# Minibinder variants against an ester cyclase

Target sequence (ester cyclase): MSINDQSAIAKAVILRNTEEVQGKGDFDLFEELFAEDFIDHTPQPGTTPDKAGVRKLYTYIRVAFPDFRAEIHWQIAAGNRVTTYKTYYGTHEGPFLGVAPTHRKIHFETVDVMRVEDGKITDHWGVANLLSVMQQIGGWTPPADL

Starting minibinder, 66 residues: MRERLRKLFSGYTEDQRYAVQNSALIYLWRNIGYDVDELIAKQKPEVTLEDLVDLMEEFIEIVESR

Predicted starting complex, target first:
């Protein structure tokens, strides 16, 4: 399999996860797309660094934002590793980080890297702009006397 | 500088410190040109007050050198 074929497969798997699992809540597809030995190298606080941890996180997110979706700005592949820059959108309809639903529309940026082997996601590293979400839903304000 | 940063962030919860860390990292990526490997290396899963003070001191130095 060529490097270009590897990259095309990796991008496609990650796109299906983003659009169908995260965006539509297709958790049967989640079970197909994530490797059983998947490792999250940057797990969100309070989650385990494995497939079960990501399932819990994705479930939590959909409870908080039932209309959760992503706009992918670009992807860059190096073999089976894909960097994705995206903005997520949603409406705050469930509890999120200790804040009761505000019904506000939110958006936030992420940048992450996923590794794909044999058509399955095996690794994740990422950074998400959660402070922006907290400010948008009114759950946190910087001290005024900076 | 460090004492001012401690004072600023001393009332923040761990979750708030993590959120501030991540916003600073996104800024470095978008505006300063750090690559994703550099962001991942700087990101801590549990952010103590001293961790955040260290990061913000470095962040301010980087931003001010531009």
């Amino acid at each position: 399999m060529s490097i270009n074929d590897q990259s095309a497969i990796a991008k496609a798997v990650i796109l299906r996860n983003t659009e169908e699992v995260q965006g539509k809540g297709d958790f049967d597809l989640f079970e197909e797309l994530f490797a059983e030995d998947f490792i999250d190298h940057t797990p969100q606080p309070g989650t385990t660094p494995d497939k079960a941890g990501v399932r819990k996180l994705y479930t939590y997110i959909r409870v908080a934002f039932p209309d959760f979706r992503a706009e992918i700005h670009w992807q860059i592949a190096a073999g089976n590793r894909v960097t994705t820059y995206k903005t997520y959108y949603g409406t705050h309809e469930g509890p999120f980080l200790g804040v009761a639903p505000t019904h506000r529309k939110i958006h936030f940026e992420t940048v992450d890297v996923m590794r794909v082997e044999d058509g399955k996601i095996t690794d994740h590293w990422g950074v998400a702009n959660l402070l922006s979400v907290m400010q948008q839903i009114g759950g946190w304000t910087p001290p005024a006397d900076l | 500088m460090r004492e001012r940063l401690r004072k600023l962030f001393s009332g923040y919860t761990e979750d708030q410190r993590y959120a501030v860390q991540n916003s600073a990292l996104i800024y470095l990526w978008r505006n300063i040109g750090y690559d994703v490997d550099e962001l991942i290396a700087k990101q801590k899963p549990e952010v103590t007050l001293e961790d955040l003070v260290d990061l913000m001191e470095e962040f301010i130095e980087i931003v001010e050198s531009r």

The site spans a strand surface of the target (W74, Y85, V111, V113, W125, V127), a helical stretch around L131, and a C-terminal loop carrying W140, P143 and L146. It is largely hydrophobic, with charges at target R81 and E109. Binder helix 2 runs from the helical stretch across the strands, helix 3 also lies against the strands, and helix 1 meets the C-terminal loop.

All structures and binding outcomes here are computed, not measured. Each candidate makes one change to the current lead, which is initially the starting design.

## 1. I40F

Against the target, I40F makes for a far better predicted binder. In helix 3, the isoleucine touches only target W125, while the phenylalanine also reaches D112, V113, G126 and V127. The broad ring probably covers strand surface that the smaller side chain leaves open. Contacts shift elsewhere too, with binder I26 gaining target A128 and N129 and binder V36 losing V113. This candidate becomes the current lead.

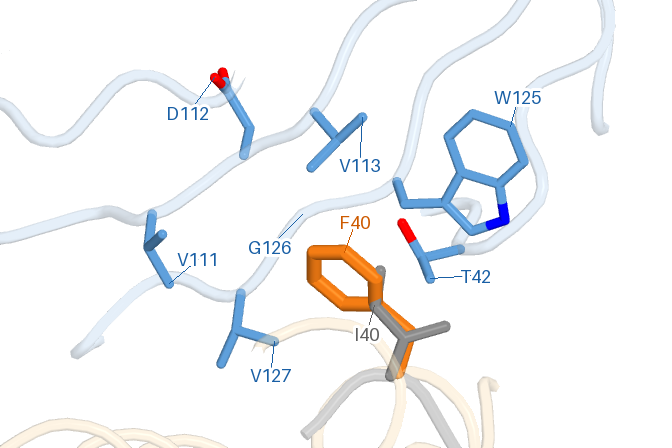
I40F, with the old side chain in gray, the new one in orange, and target residues including V113, W125 and V127 in blue. Each close-up shows one of several predicted models, with close polar atoms joined by dashes; the text counts only contacts that most of the models share.

## 2. Q43A

Annotation for Q43A: predicted to reduce affinity. This loop glutamine rests against target T42 and hydrogen-bonds to the backbone of G126. Alanine only grazes target T42 and V127, and its side chain cannot hydrogen-bond. The loss of reach and polarity is the likely cost, and Q43 stays.

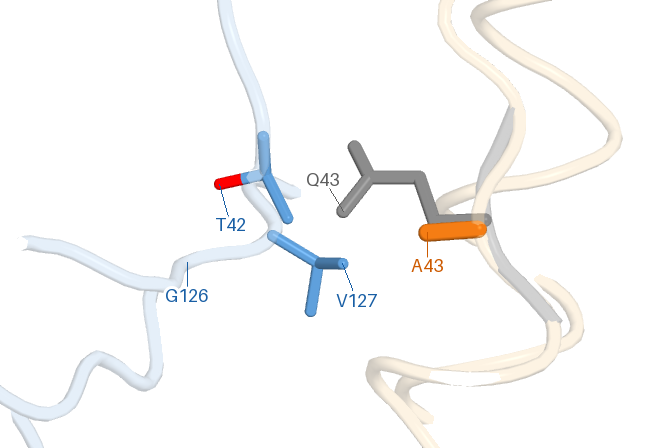
Q43A beside target T42, G126 and V127.

## 3. S23I

From what the model says, S23I likely diminishes binding sharply. The helix 2 serine hydrogen-bonds to target N129 and sits against L131. With isoleucine, the binder cannot be placed reliably, so there are no new contacts to read. A branched, nonpolar group plausibly crowds a spot suited to a small hydroxyl. The change is dropped.

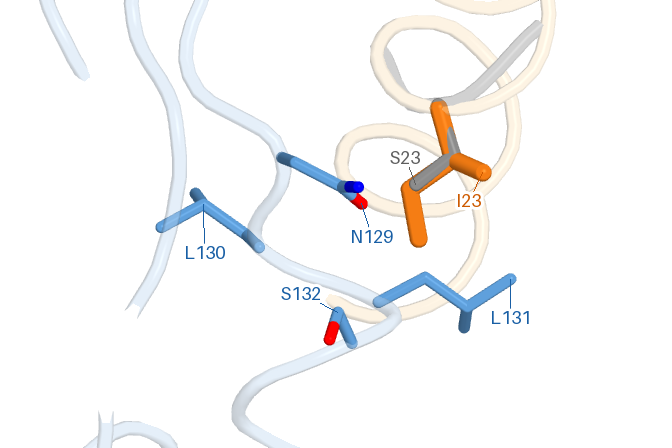
S23I laid onto the earlier design's pose, with target N129, L130, L131 and S132.

## 4. Y12L

The Y12L variant is predicted to bind the target better. The loop tyrosine both leans on target W140 and hydrogen-bonds to it, whereas leucine keeps only the nonpolar contact. Nearby, binder L8 trades target P143 for W140 and P142, and binder K7 reaches L146. The smaller side chain may let helix 1 settle more favorably against the target loop, outweighing the lost bond. Y12L joins I40F in the current lead.

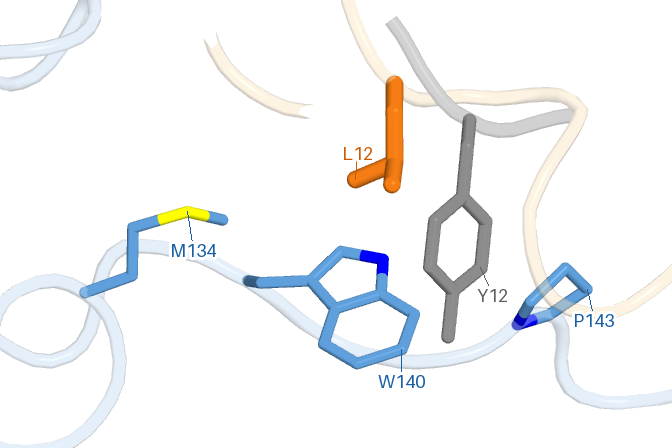
Y12L with target M134, W140 and P143.

## 5. A19F

A19F makes for a far worse binder in the prediction. The alanine's methyl group, on helix 2, meets target L130, and the phenylalanine variant yields no dependable bound arrangement. The helix probably passes too close to the target here to admit a ring. A19 is retained.

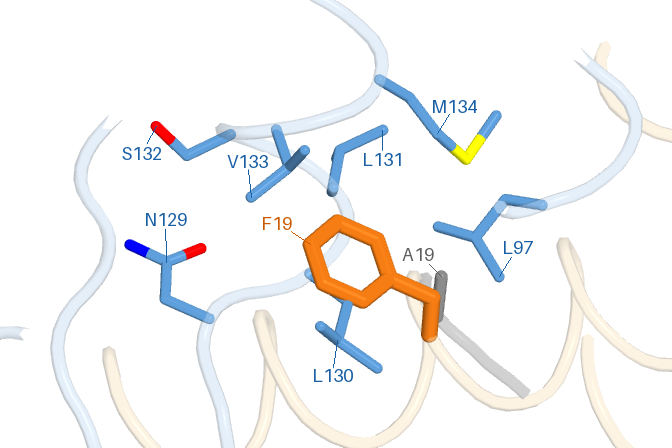
A19F laid onto the earlier design's pose, near target L97, L130, L131 and M134.

## 6. L12I

Annotation for L12I: affinity-reducing, as modelled. Both isomers contact target W140 from the binder loop. Binder Q16 gains a hydrogen bond to the target's G139 backbone and binder Y18 gains one to Q44, while binder R30 stops resting on target Y85. These exchanges do not clearly explain the decline, though branching next to the backbone may suit this loop less well. Leucine stays.

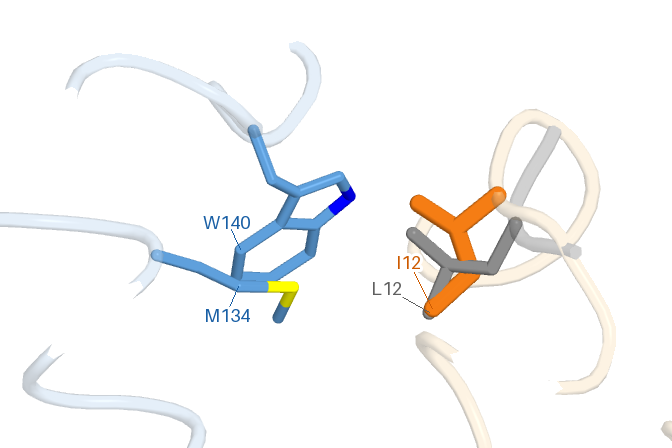
L12I next to target M134 and W140.

## 7. L8F

According to the model, L8F likely diminishes binding. In helix 1, leucine lies against target W140, P142 and L146, and phenylalanine keeps these and adds P143. Farther off, binder S23 loses its packing against target N129, and binder I26 shifts from E109 and T110 to V127 and A128. The ring may gain local surface at some cost to the seating of helix 2. The current lead keeps L8.

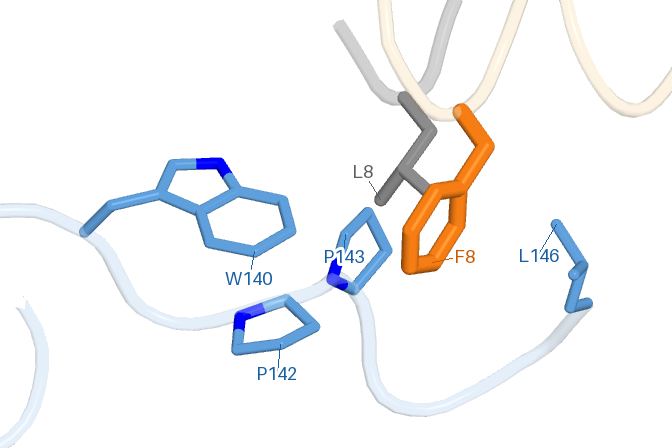
L8F among target W140, P142, P143 and L146.

## 8. A19I

The A19I variant is expected to bind the target about the same. Isoleucine keeps alanine's contact with target L130 and adds L131. Meanwhile, binder Q16 loses target M134 and its hydrogen bond to the L97 backbone, and binder L8 loses W140. Position 19 thus appears to accept some aliphatic bulk, with gains and losses roughly cancelling. The change is not carried forward.

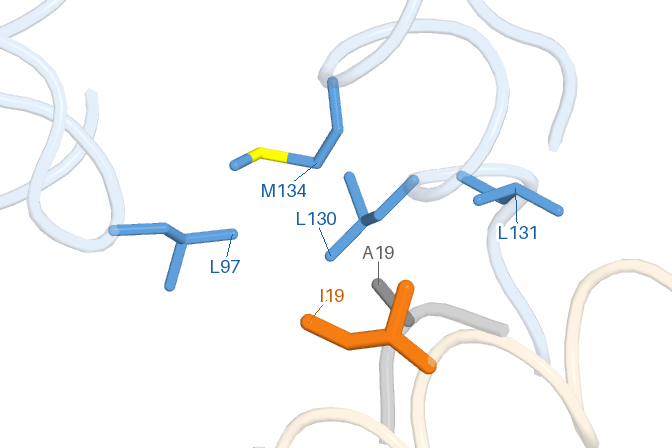
A19I with target L97, L130, L131 and M134.

## 9. L39V

Against the target, L39V makes for a better predicted binder. The helix 3 leucine contacts target V127, which the shorter valine hardly reaches. However, binder L25 and I26 now both meet V127, and I26 also gains target A128. Trimming this side chain may let helix 2 close onto the strand. Binder Q43 loses its hydrogen bond to the target's G126 backbone, so that bond seems dispensable in this setting. L39V enters the current lead.

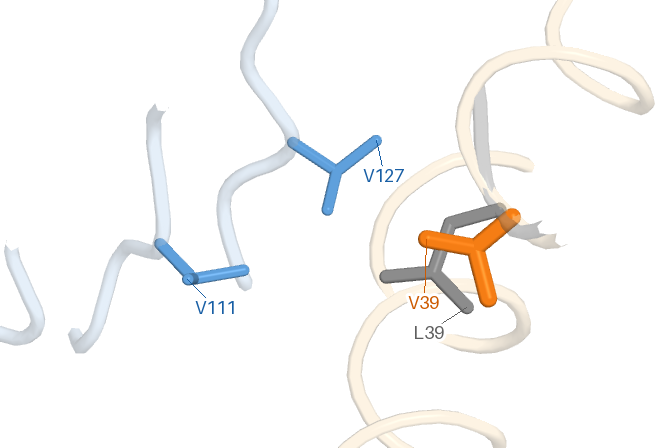
L39V beside target V111 and V127.

## 10. R30K

Annotation for R30K: predicted to be affinity-neutral. From helix 2, either residue forms a salt bridge with target E109 and a hydrogen bond to Y85. Lysine gives up arginine's packing against Y85 at no evident cost, suggesting that a positive group on a long arm is sufficient. R30 remains.

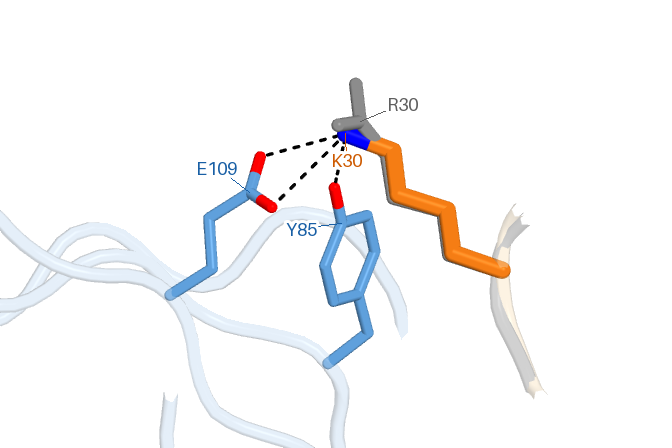
R30K with target Y85 and E109.

## 11. S23H

From what the model says, S23H likely weakens binding by a large margin. In the current lead, the serine hydrogen-bonds to target N129 and to the backbone of L130 and L131. Histidine keeps the N129 bond and still touches L131, but loses the backbone bonds. Together with S23I, this suggests that the position needs a group both polar and small enough to tuck against the start of the target helix. Serine stays.

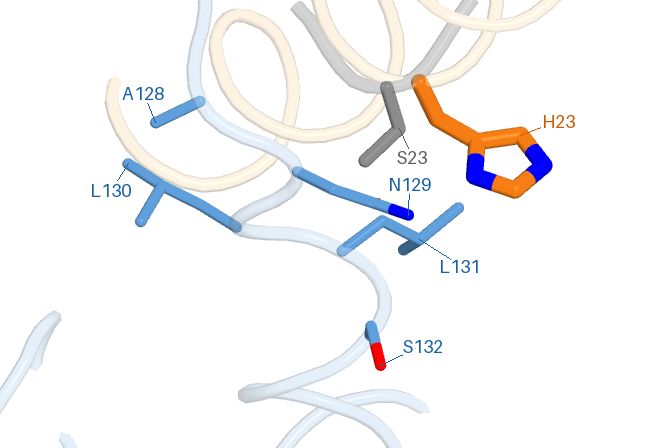
S23H alongside target residues A128 through S132.

## 12. N22I

The N22I variant is predicted to bind the target far worse. The helix 2 asparagine lies against target V127, and with isoleucine no trustworthy complex emerges. A nonpolar residue might seem a natural partner for valine, so that contact does not explain the result. In the starting design, N22 hydrogen-bonds to the target's A128 backbone, which hints at a spot better suited to an amide. The change is dropped.

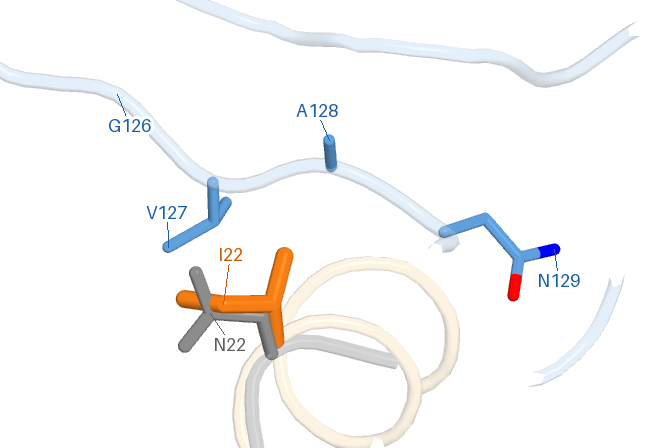
N22I laid onto the earlier design's pose, with target G126, V127, A128 and N129.

## 13. W29F

W29F makes for a much poorer binder as computed. Both rings project from helix 2 onto target W74, Y85 and V111, but phenylalanine offers less surface and probably fills the patch less fully. Distant contacts also go: binder L8 and F9 lose target W140, and binder Q16 loses its bond to the L97 backbone. The larger indole may therefore help position the whole binder. W29 is kept.

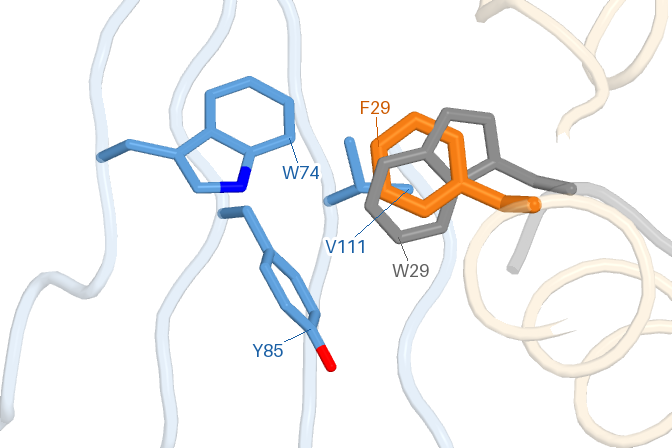
W29F against target W74, Y85 and V111.

## 14. P45N

Annotation for P45N: predicted to reduce affinity severely. The binder's P45 sits in a loop and touches the target's P43, while the asparagine variant has no reliable placement. Proline restricts the backbone and presents a nonpolar ring, and losing either property could account for the drop. The current lead is unchanged.

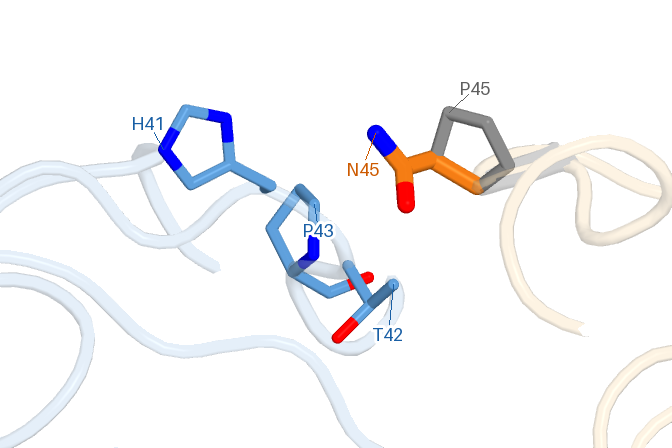
Binder P45N laid onto the earlier design's pose, near target H41, T42 and P43.

## 15. L8Y

The model suggests that L8Y likely has little effect on binding. Tyrosine retains leucine's contacts with target W140, P142 and L146 and adds P143. Phenylalanine reaches the same residues yet falls behind leucine, although that comparison precedes L39V, so the difference cannot be assigned to the hydroxyl alone. Neither ring offers an advantage, and L8 stays.

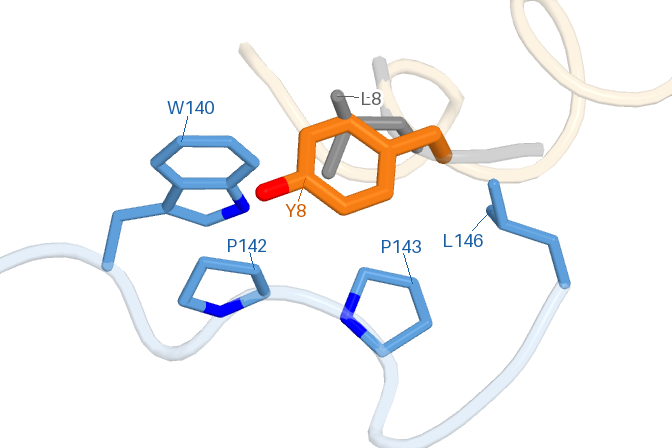
L8Y among target W140, P142, P143 and L146.

## 16. A19Y

The A19Y variant is expected to bind the target far worse. Alanine fits against target L130, but tyrosine leaves the binding mode unresolved, as phenylalanine does. Since isoleucine is tolerated, the likely obstacle is the length and rigidity of an aromatic side chain in a confined space. Alanine is retained.

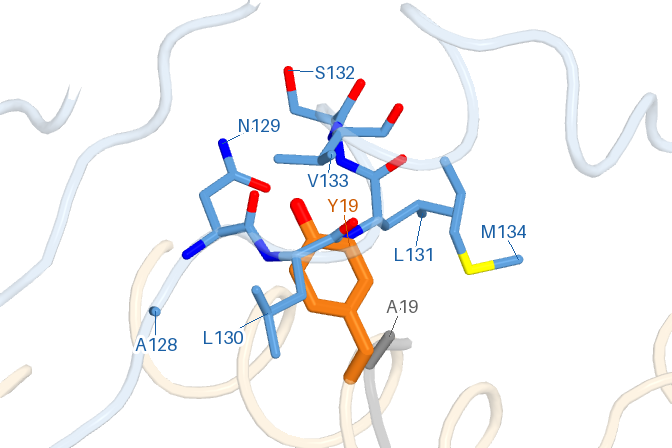
A19Y laid onto the earlier design's pose, with target residues A128 through M134.

## 17. F9A

Against the target, F9A makes for a worse predicted binder. The helix 1 phenylalanine rests on target W140, whereas alanine makes no lasting contact with the target. Binder Q16 also loses its hydrogen bond to the target's L97 backbone. The ring probably helps binder L8 and L12 shield the tryptophan from water, and F9 stays.

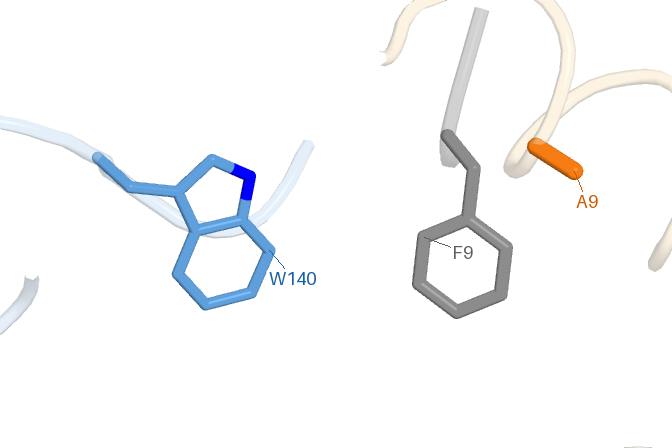
F9A beside target W140.

## 18. L8R

Annotation for L8R: strongly affinity-reducing in the prediction. Leucine occupies a nonpolar patch formed by target W140, P142 and L146, and the arginine variant gives no convincing bound structure. None of those side chains can balance a positive charge, so removing water from the arginine is probably costly. The change is dropped.

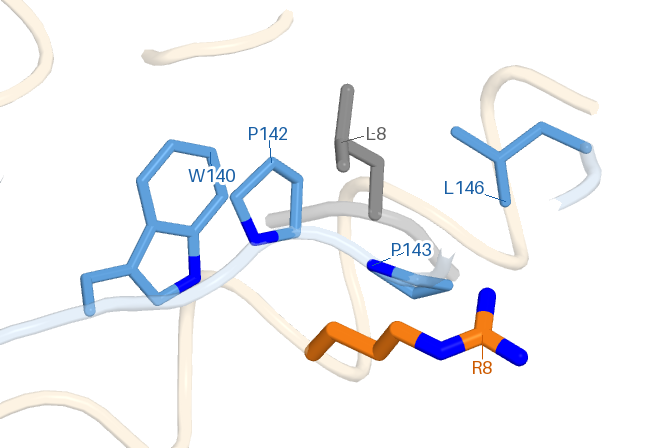
L8R laid onto the earlier design's pose, with target W140, P142, P143 and L146.

## The final design

The best design is candidate 9, which carries Y12L, L39V and I40F. It is predicted to bind far better than the start, and its interface is modelled with confidence.

Final sequence: MRERLRKLFSGLTEDQRYAVQNSALIYLWRNIGYDVDEVFAKQKPEVTLEDLVDLMEEFIEIVESR

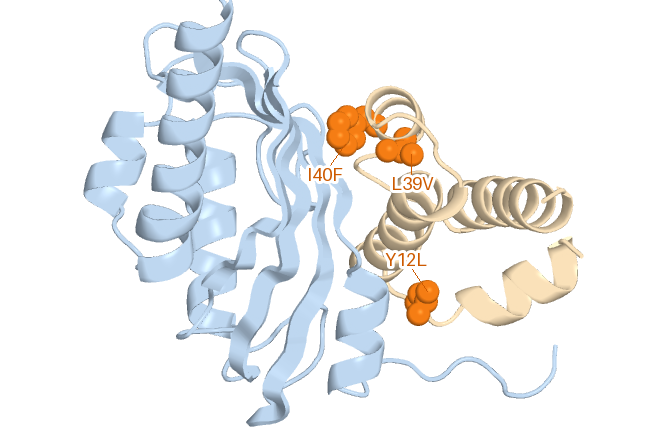
The whole final complex, with the target in pale blue, the binder in pale orange, and the side chains changed by Y12L, L39V and I40F as orange spheres.

## What this target wants from a binder

On the target's strands, the predictions favor large aromatic side chains: phenylalanine at binder position 40 over V113, W125 and V127, and tryptophan at 29 against W74, Y85 and V111. Valine is preferred to leucine at 39, apparently leaving room for binder L25 and I26. At 30, arginine and lysine serve about equally as partners for target E109.

Where helix 2 passes target V127 through L131, the predictions favor compact residues: asparagine at 22, serine at 23 for its hydrogen bonds to the target backbone, and alanine at 19, where isoleucine is also tolerated. Around target W140, they favor a nonpolar cluster of binder L8, F9 and L12, with tyrosine an acceptable alternative at 8. The loop after helix 3 does best keeping Q43 and P45, which face target T42 and P43.

The largest predicted penalties come from aromatic rings at 19, isoleucine at 22, bulkier residues at 23, a smaller ring at 29, arginine at 8 and asparagine at 45. Phenylalanine at 8, isoleucine at 12 and alanine at 9 or 43 cost less but are also disfavored. Touching more target residues is not enough by itself, so each side chain is best judged together with how the rest of the binder sits around it.